# A helical minibinder on the surface of caspase 10

The binder covers a stretch of caspase 10 where several helices meet the C-terminal loop of the segment shown. Aromatic and aliphatic side chains form a hydrophobic patch there, bordered by prolines and charged residues. The binder, an 87-residue miniprotein, lays its first two helices and their connecting loop across this surface. All structures and binding effects described here come from computation, and none has been measured.

Target sequence: MKSQGQHWYSSSDKNCKVSFREKLLIIDSNLGVQDVENLKFLCIGLVPNKKLEKSSSASDVFEHLLAEDLLSEEDPFFLAELLYIIRQKKLLQHLNCTKEEVERLLPTRQRVSLFRPP

Starting binder sequence: SIEESIASYEYYSAWEGIIQDIADDPDYSKELTKRLAEELLKAVEEFLKEAKRKKKEDKENREKYKELIKKTKELIKKIKEIIKQVN

In silico complex, binder last:
């Protein structure tokens, strides 16, 4: 009897059905150590420092953003801004955001100073 | 405190590095980069004024503030070079 279990995984090839959390995992897989340190730096003043210090992956940072209501499927723009700033604009496609949209909106969405010194 | 001022300087210096990297990347908007650098410049110039005030008020740490002011002026120069670079 030949193996038939392989079809379960082939049905997941439809990218339009990838969940938001799966999109965050794809983004994480494309970020290196320096990218994660830069993400943590950009979150100073928004995520408690003790949580940032314990974060070792982008996924850790994303979970903190979700918990602080700074990230959701309906409003991923803050994460899009972060990815743009750390020069990972190719990953914006996973958030359904374009680099032109971020470039246009970044200056106008800063109601609080972008620079939040300690 | 002098410790808080040093931490703020390091924060601004890290931001200068991020903006410099964006400025060096031809795939990034020069206009947005210039705007980010101009906003950072304003923040650092205000920080310099505050550091000069604290130097006068905290005689015990005068030499540390003097070094901080020197570094801050060098940082301002770097930020102005970014603005010139992306014109």

Each variant is built on, and compared with, the best design so far, which I call the template.

## The connecting loop and the end of helix 1

For Y28M, the computed result is tighter binding. In the binder's loop, Tyr28 rests against target Tyr84, Arg87 and Lys89 and hydrogen-bonds to the Tyr84 backbone. Methionine keeps all three neighbours, and the backbone of binder Ser29 now bonds to Tyr84 instead, while binder Leu32 loses touch with target Glu103. The flexible side chain may let the loop settle more comfortably. Met28 joins the template.

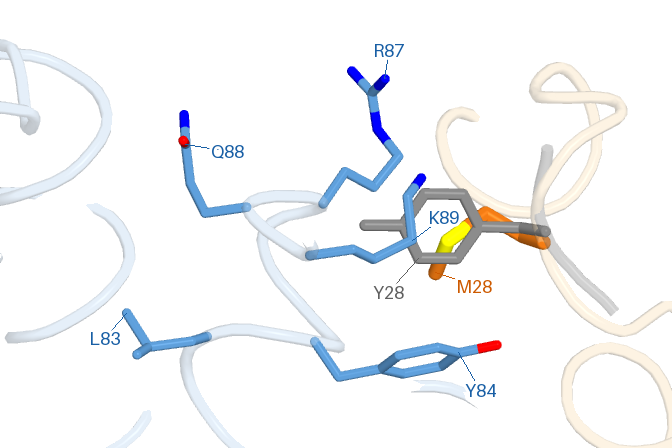
Y28M beside target Tyr84, Arg87 and Lys89, with the old side chain in gray, the new one in orange and target residues in blue. Throughout, dashed lines are the polar contacts of just the one model drawn; the text goes by what most predictions agree on, which may be fewer bonds.

What D21Y does is reduce predicted binding sharply. Asp21, on binder helix 1, only grazes target Arg87. Tyrosine lies against that arginine and hydrogen-bonds to it, but binder Ile22 loses its own contact with Arg87. I suspect the ring draws the arginine out of a better arrangement, so the added hydrogen bond comes at a price.

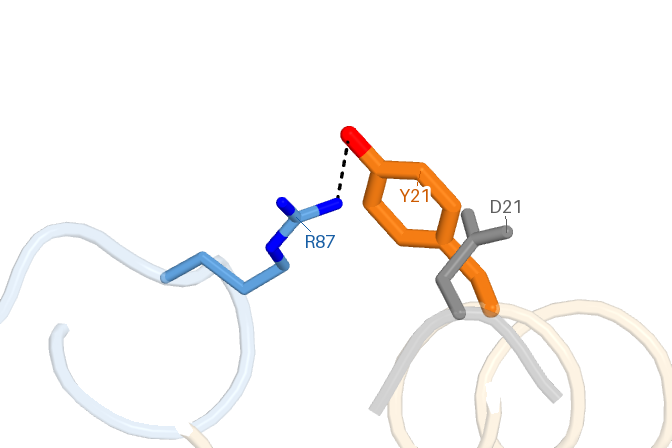
D21Y next to target Arg87.

## Along the target's C-terminal loop

When E39N is modeled, the complex is essentially unaffected. Glu39, on binder helix 2, leans on target Phe115, whereas the shorter asparagine just brushes target Leu114. Elsewhere, gains such as a hydrogen bond from binder Arg35 to target Gln110 may offset packing lost at target Arg87 and Pro107. The template keeps Glu39.

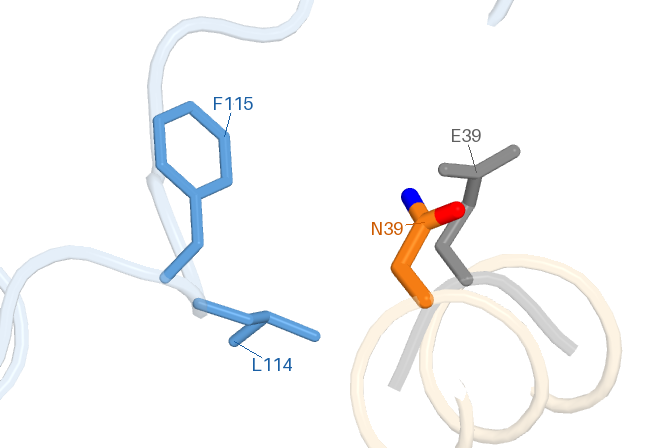
E39N with target Leu114 and Phe115.

Computed binding for Y12A is about unaltered. Alanine gives up the contact between binder Tyr12 and target Pro117, and the neighbouring binder Tyr11 stops packing against target Arg116, Pro117 and Pro118. In possible compensation, binder Trp15 reaches target Val112 and binder Arg35 bonds to target Gln110. The ring at position 12 looks dispensable, though it stays in the template.

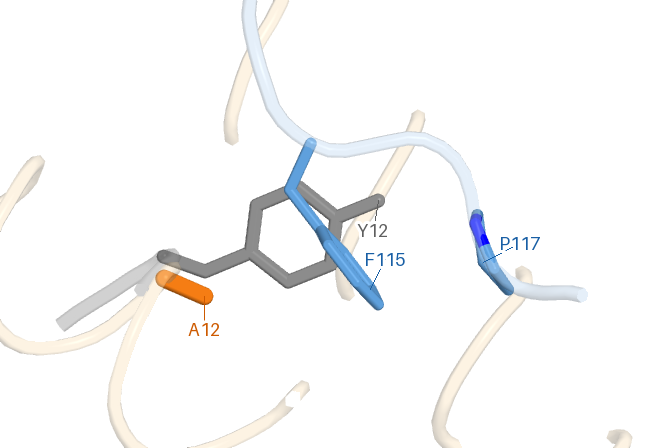
Y12A with target Phe115 and Pro117.

## The hydrophobic patch and its basic rim

The predicted effect of W15M is to reduce binding. From helix 1, binder Trp15 spreads across target Phe41, Leu42, Ile85, Leu114 and Phe115. Methionine misses Ile85 and Leu114, and binder Ile18 shifts from target Phe41 to Asn38. A slender hydrophobic chain apparently cannot cover this patch as a broad indole does.

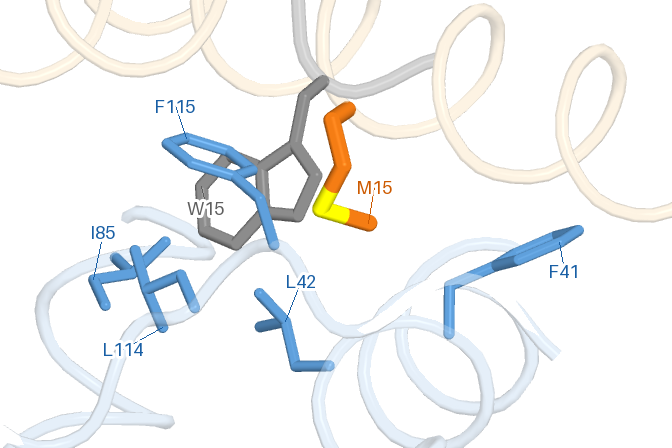
W15M among target Phe41, Leu42, Ile85, Leu114 and Phe115.

With D25T, the modeled complex is strongly destabilized. Asp25, in the binder's loop, forms a salt bridge with target Arg87, which neutral threonine cannot do. That loss is the likely cause, but the variant cannot be placed reliably on the target, so its new contacts are unknown.

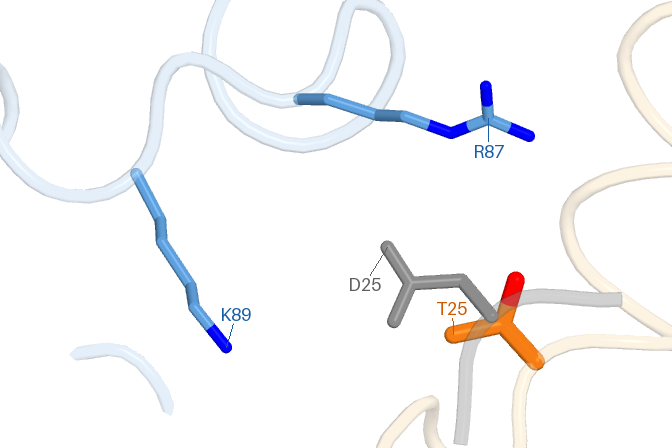
D25T near target Arg87 and Lys89.

For I22T and L36K together, computed binding is far weaker. In the template, binder Ile22 sits against target Ile85 and Arg87, and binder Leu36 lightly touches target Leu114 and Phe115. The variant has no dependable bound structure. Putting polar groups in these largely hydrophobic surroundings could disturb the interface or the binder's own fold, and I cannot divide the blame between the mutations.

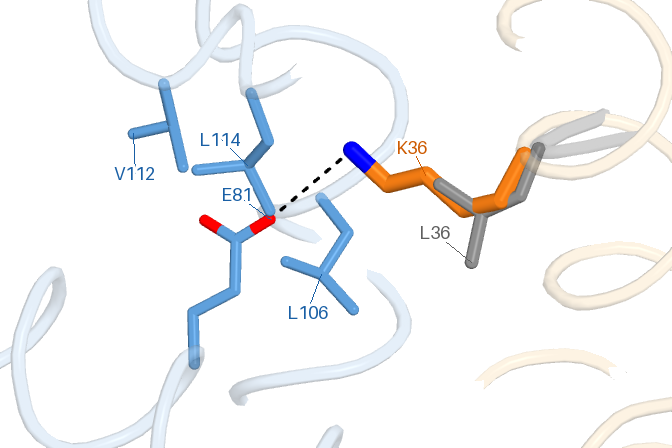
L36K with target Glu81, Leu106, Val112 and Leu114.

A14D basically leaves predicted binding as it was. Alanine and aspartate at this position on binder helix 1 both touch target Phe41, and no other contact changes. The site is presumably exposed enough for a carboxylate to stay solvated. The mutation is not carried forward.

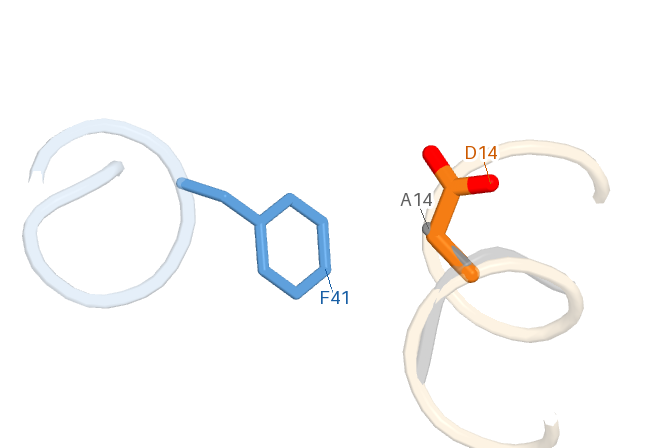
A14D beside target Phe41.

When W15F is modeled, the complex is greatly destabilized. Phenylalanine keeps most of the partners of binder Trp15 but falls short of target Ile85. Binder Tyr11 also loses packing against target Arg116 and Pro117, as does binder Ile22 against target Arg87. Methionine misses Ile85 too, which suggests that the reach of tryptophan matters and that an aromatic ring alone is not enough.

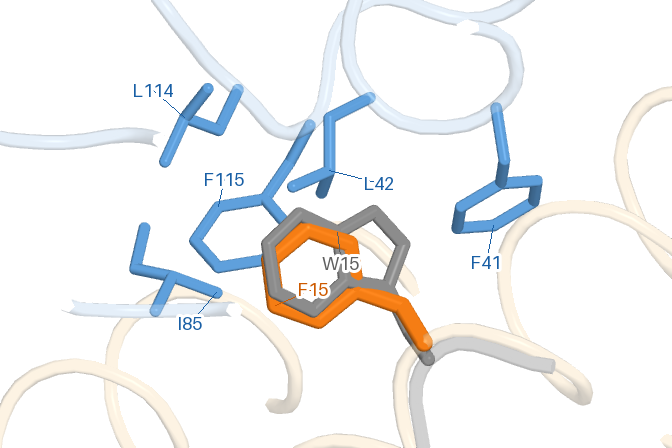
W15F among target Phe41, Leu42, Ile85, Leu114 and Phe115.

The calculation for W15F with D27R gives much weaker binding. Along with the smaller ring, this reverses the charge of binder Asp27, which in the template forms salt bridges with target Lys89 and Lys99. Repulsion is plausible, but there is no trustworthy arrangement to inspect. Since W15F is already very costly alone, the pair says little about arginine.

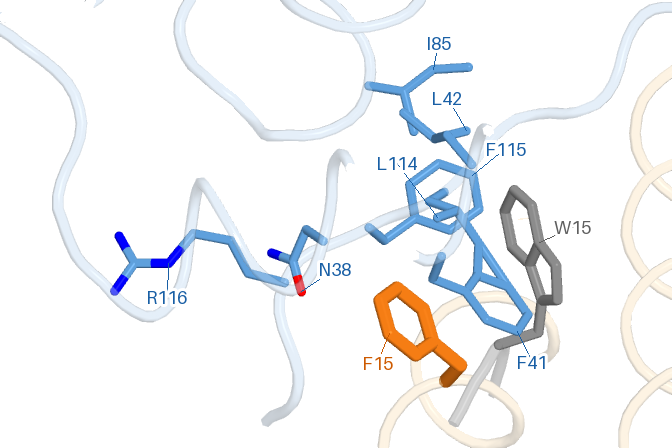
W15F, from the variant that also carries D27R, with target residues including Phe41, Leu42, Ile85 and Phe115.

What Y11G and I18W do together is cut predicted binding severely. Binder Tyr11 touches target Phe41, Ile44 and the run from Phe115 to Pro118, and hydrogen-bonds to the backbone of target Leu114 and Arg116. Binder Ile18 also rests on Phe41. Glycine removes the tyrosine side chain and may loosen the helix, while tryptophan may crowd Phe41. The model settles on no clear binding mode, and either mutation could be responsible.

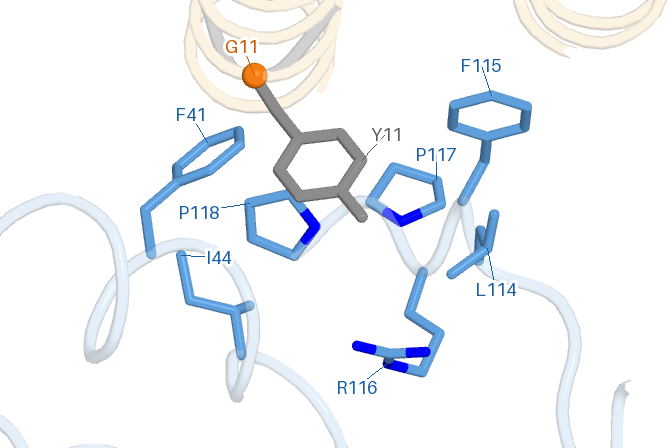
Y11G, laid onto the template's pose, with target Phe41, Ile44 and Leu114 through Pro118.

Modeling D25Y destabilizes the complex by a wide margin. The binder again gives up its salt bridge to target Arg87, and its position on the target becomes uncertain. Small threonine and large tyrosine fare similarly, which points to the missing carboxylate more than to size.

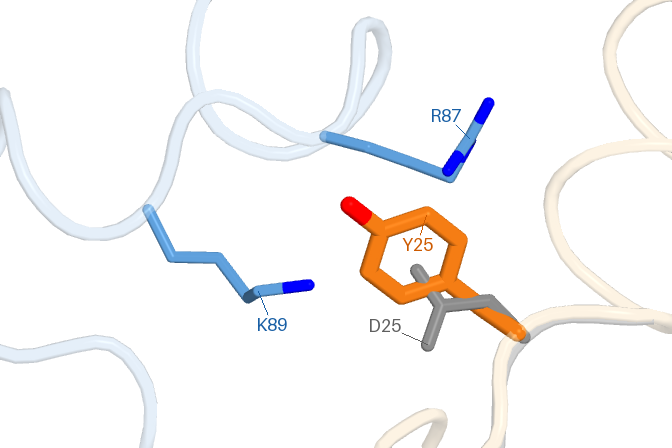
D25Y, laid onto the template's pose, near target Arg87 and Lys89.

## The flanks of helix 1 and the start of the loop

Y12V is computed to bind more weakly. Binder residue 12 trades its contact with target Pro117 for a glancing one with Phe115. Binder Trp15 gains a hydrogen bond to the backbone of target Leu114, and binder Ile19 meets target Phe115. These contacts do not explain the decline, since alanine also loses Pro117 and is tolerated. Perhaps the β-branched valine sits poorly in the helix.

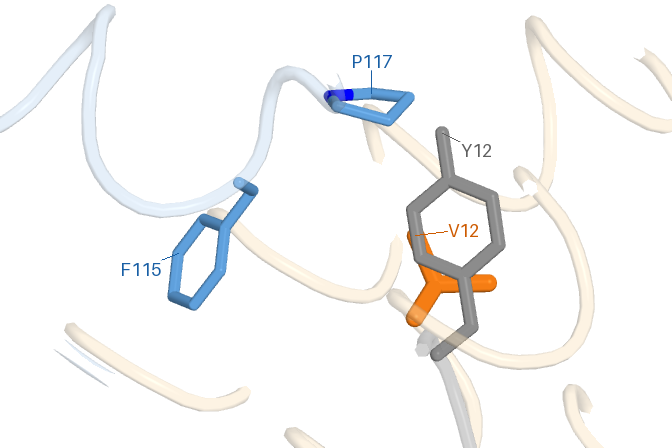
Y12V with target Phe115 and Pro117.

D21E leaves predicted binding much as it was. The longer side chain turns the binder's marginal contact with target Arg87 into a salt bridge. That arginine already pairs with binder Asp25, so a second acid may have little to add. The template retains Asp21.

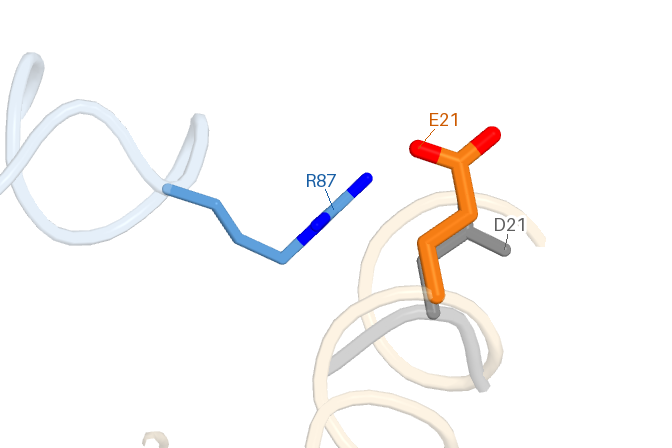
D21E next to target Arg87.

When D21E and D25E are modeled together, the complex is destabilized. Binder Glu21 bridges to target Arg87, but binder Glu25 hardly touches it, and the original salt bridge is gone. Binder Leu32 regains target Glu103. Because D21E alone is neutral, the cost probably comes from lengthening residue 25, at least in this pairing: the placement of the charge seems to count.

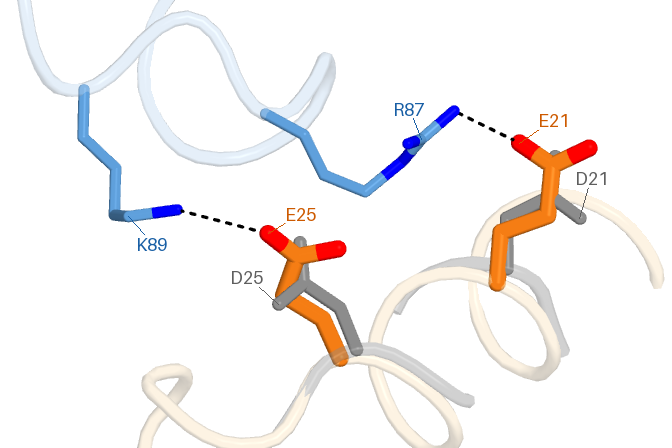
D21E and D25E near target Arg87 and Lys89.

For A14K, the calculation gives tighter binding. Binder Lys14 touches target Phe41, just as alanine and aspartate do, so the contacts offer no clear reason. Its longer aliphatic stem may cover the ring better, or its charge may suit nearby target Glu37, although no salt bridge appears and aspartate pays no evident penalty. Lys14 enters the template.

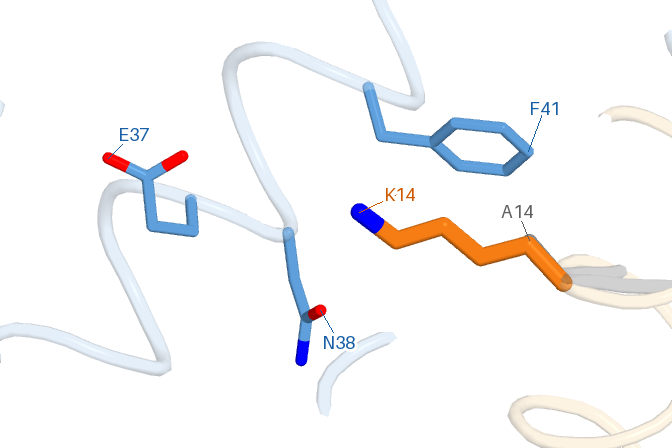
A14K with target Glu37, Asn38 and Phe41.

## Helix 2 and the loop leading into it

What L32V and R35Y do jointly is boost predicted binding. Binder Val32 keeps the leucine's contacts with target Tyr84, Leu106 and Pro107 and adds Glu103. Binder Tyr35 gives up the arginine's hydrogen bond to the backbone of target Pro107 but lies against both Leu106 and Pro107, and binder Glu39 gains target Leu114. A smaller residue with a flat ring one turn along may fit this nonpolar stretch more closely. Neither mutation is tested alone, and both are carried forward.

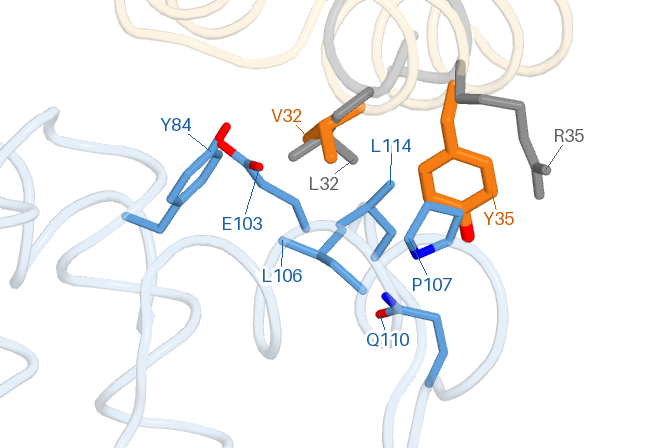
L32V and R35Y with target residues including Tyr84, Glu103, Leu106 and Pro107.

With D27A, the modeled complex is about as stable as before. In the current template, binder Asp27 holds target Lys99 through a backbone hydrogen bond, without the earlier salt bridges. Alanine only skims target Lys89, Lys99 and Glu103, so the acid seems to contribute little in this setting. The template stays as it is.

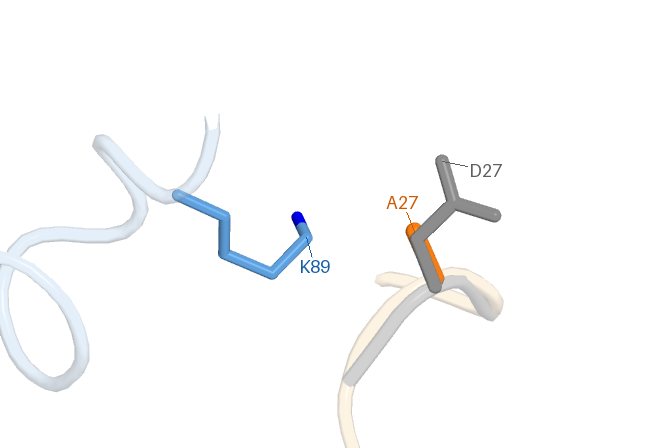
D27A beside target Lys89.

## The interface as a whole

The best design carries A14K, Y28M, L32V and R35Y. It is predicted to bind far better than the starting design, and its interface is modeled with confidence.

Final binder sequence: SIEESIASYEYYSKWEGIIQDIADDPDMSKEVTKYLAEELLKAVEEFLKEAKRKKKEDKENREKYKELIKKTKELIKKIKEIIKQVN

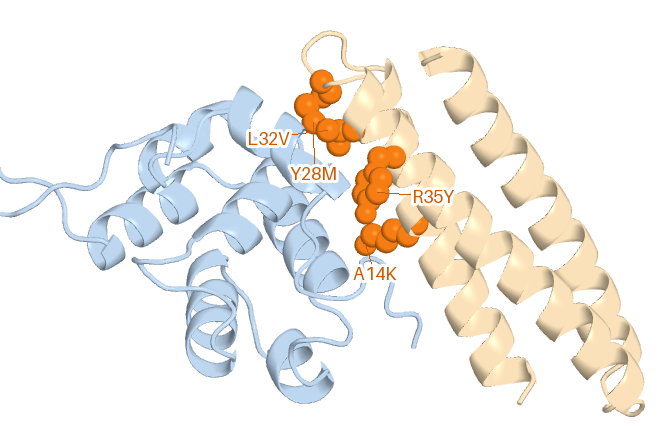
The final complex, with the target in pale blue, the binder in pale orange and side chains that differ from the start as orange spheres.

The predictions favor a binder that sets a broad Trp15 on the patch formed by target Phe41, Leu42, Ile85 and Phe115, and a short acid, Asp25, against target Arg87. They also favor keeping binder Tyr11 along the target's C-terminal loop and hydrophobic residues at binder positions 18, 22 and 36, though that evidence comes only from paired mutations. Around this core, the preferred binder residues are a flexible Met28, a long, basic Lys14, and Val32 together with Tyr35.

Binder positions 12, 21, 27 and 39 have some latitude, accepting alanine, glutamate, alanine and asparagine respectively. The predictions argue against shrinking Trp15, neutralizing or lengthening Asp25, placing a bulky ring at position 21, or putting valine at position 12.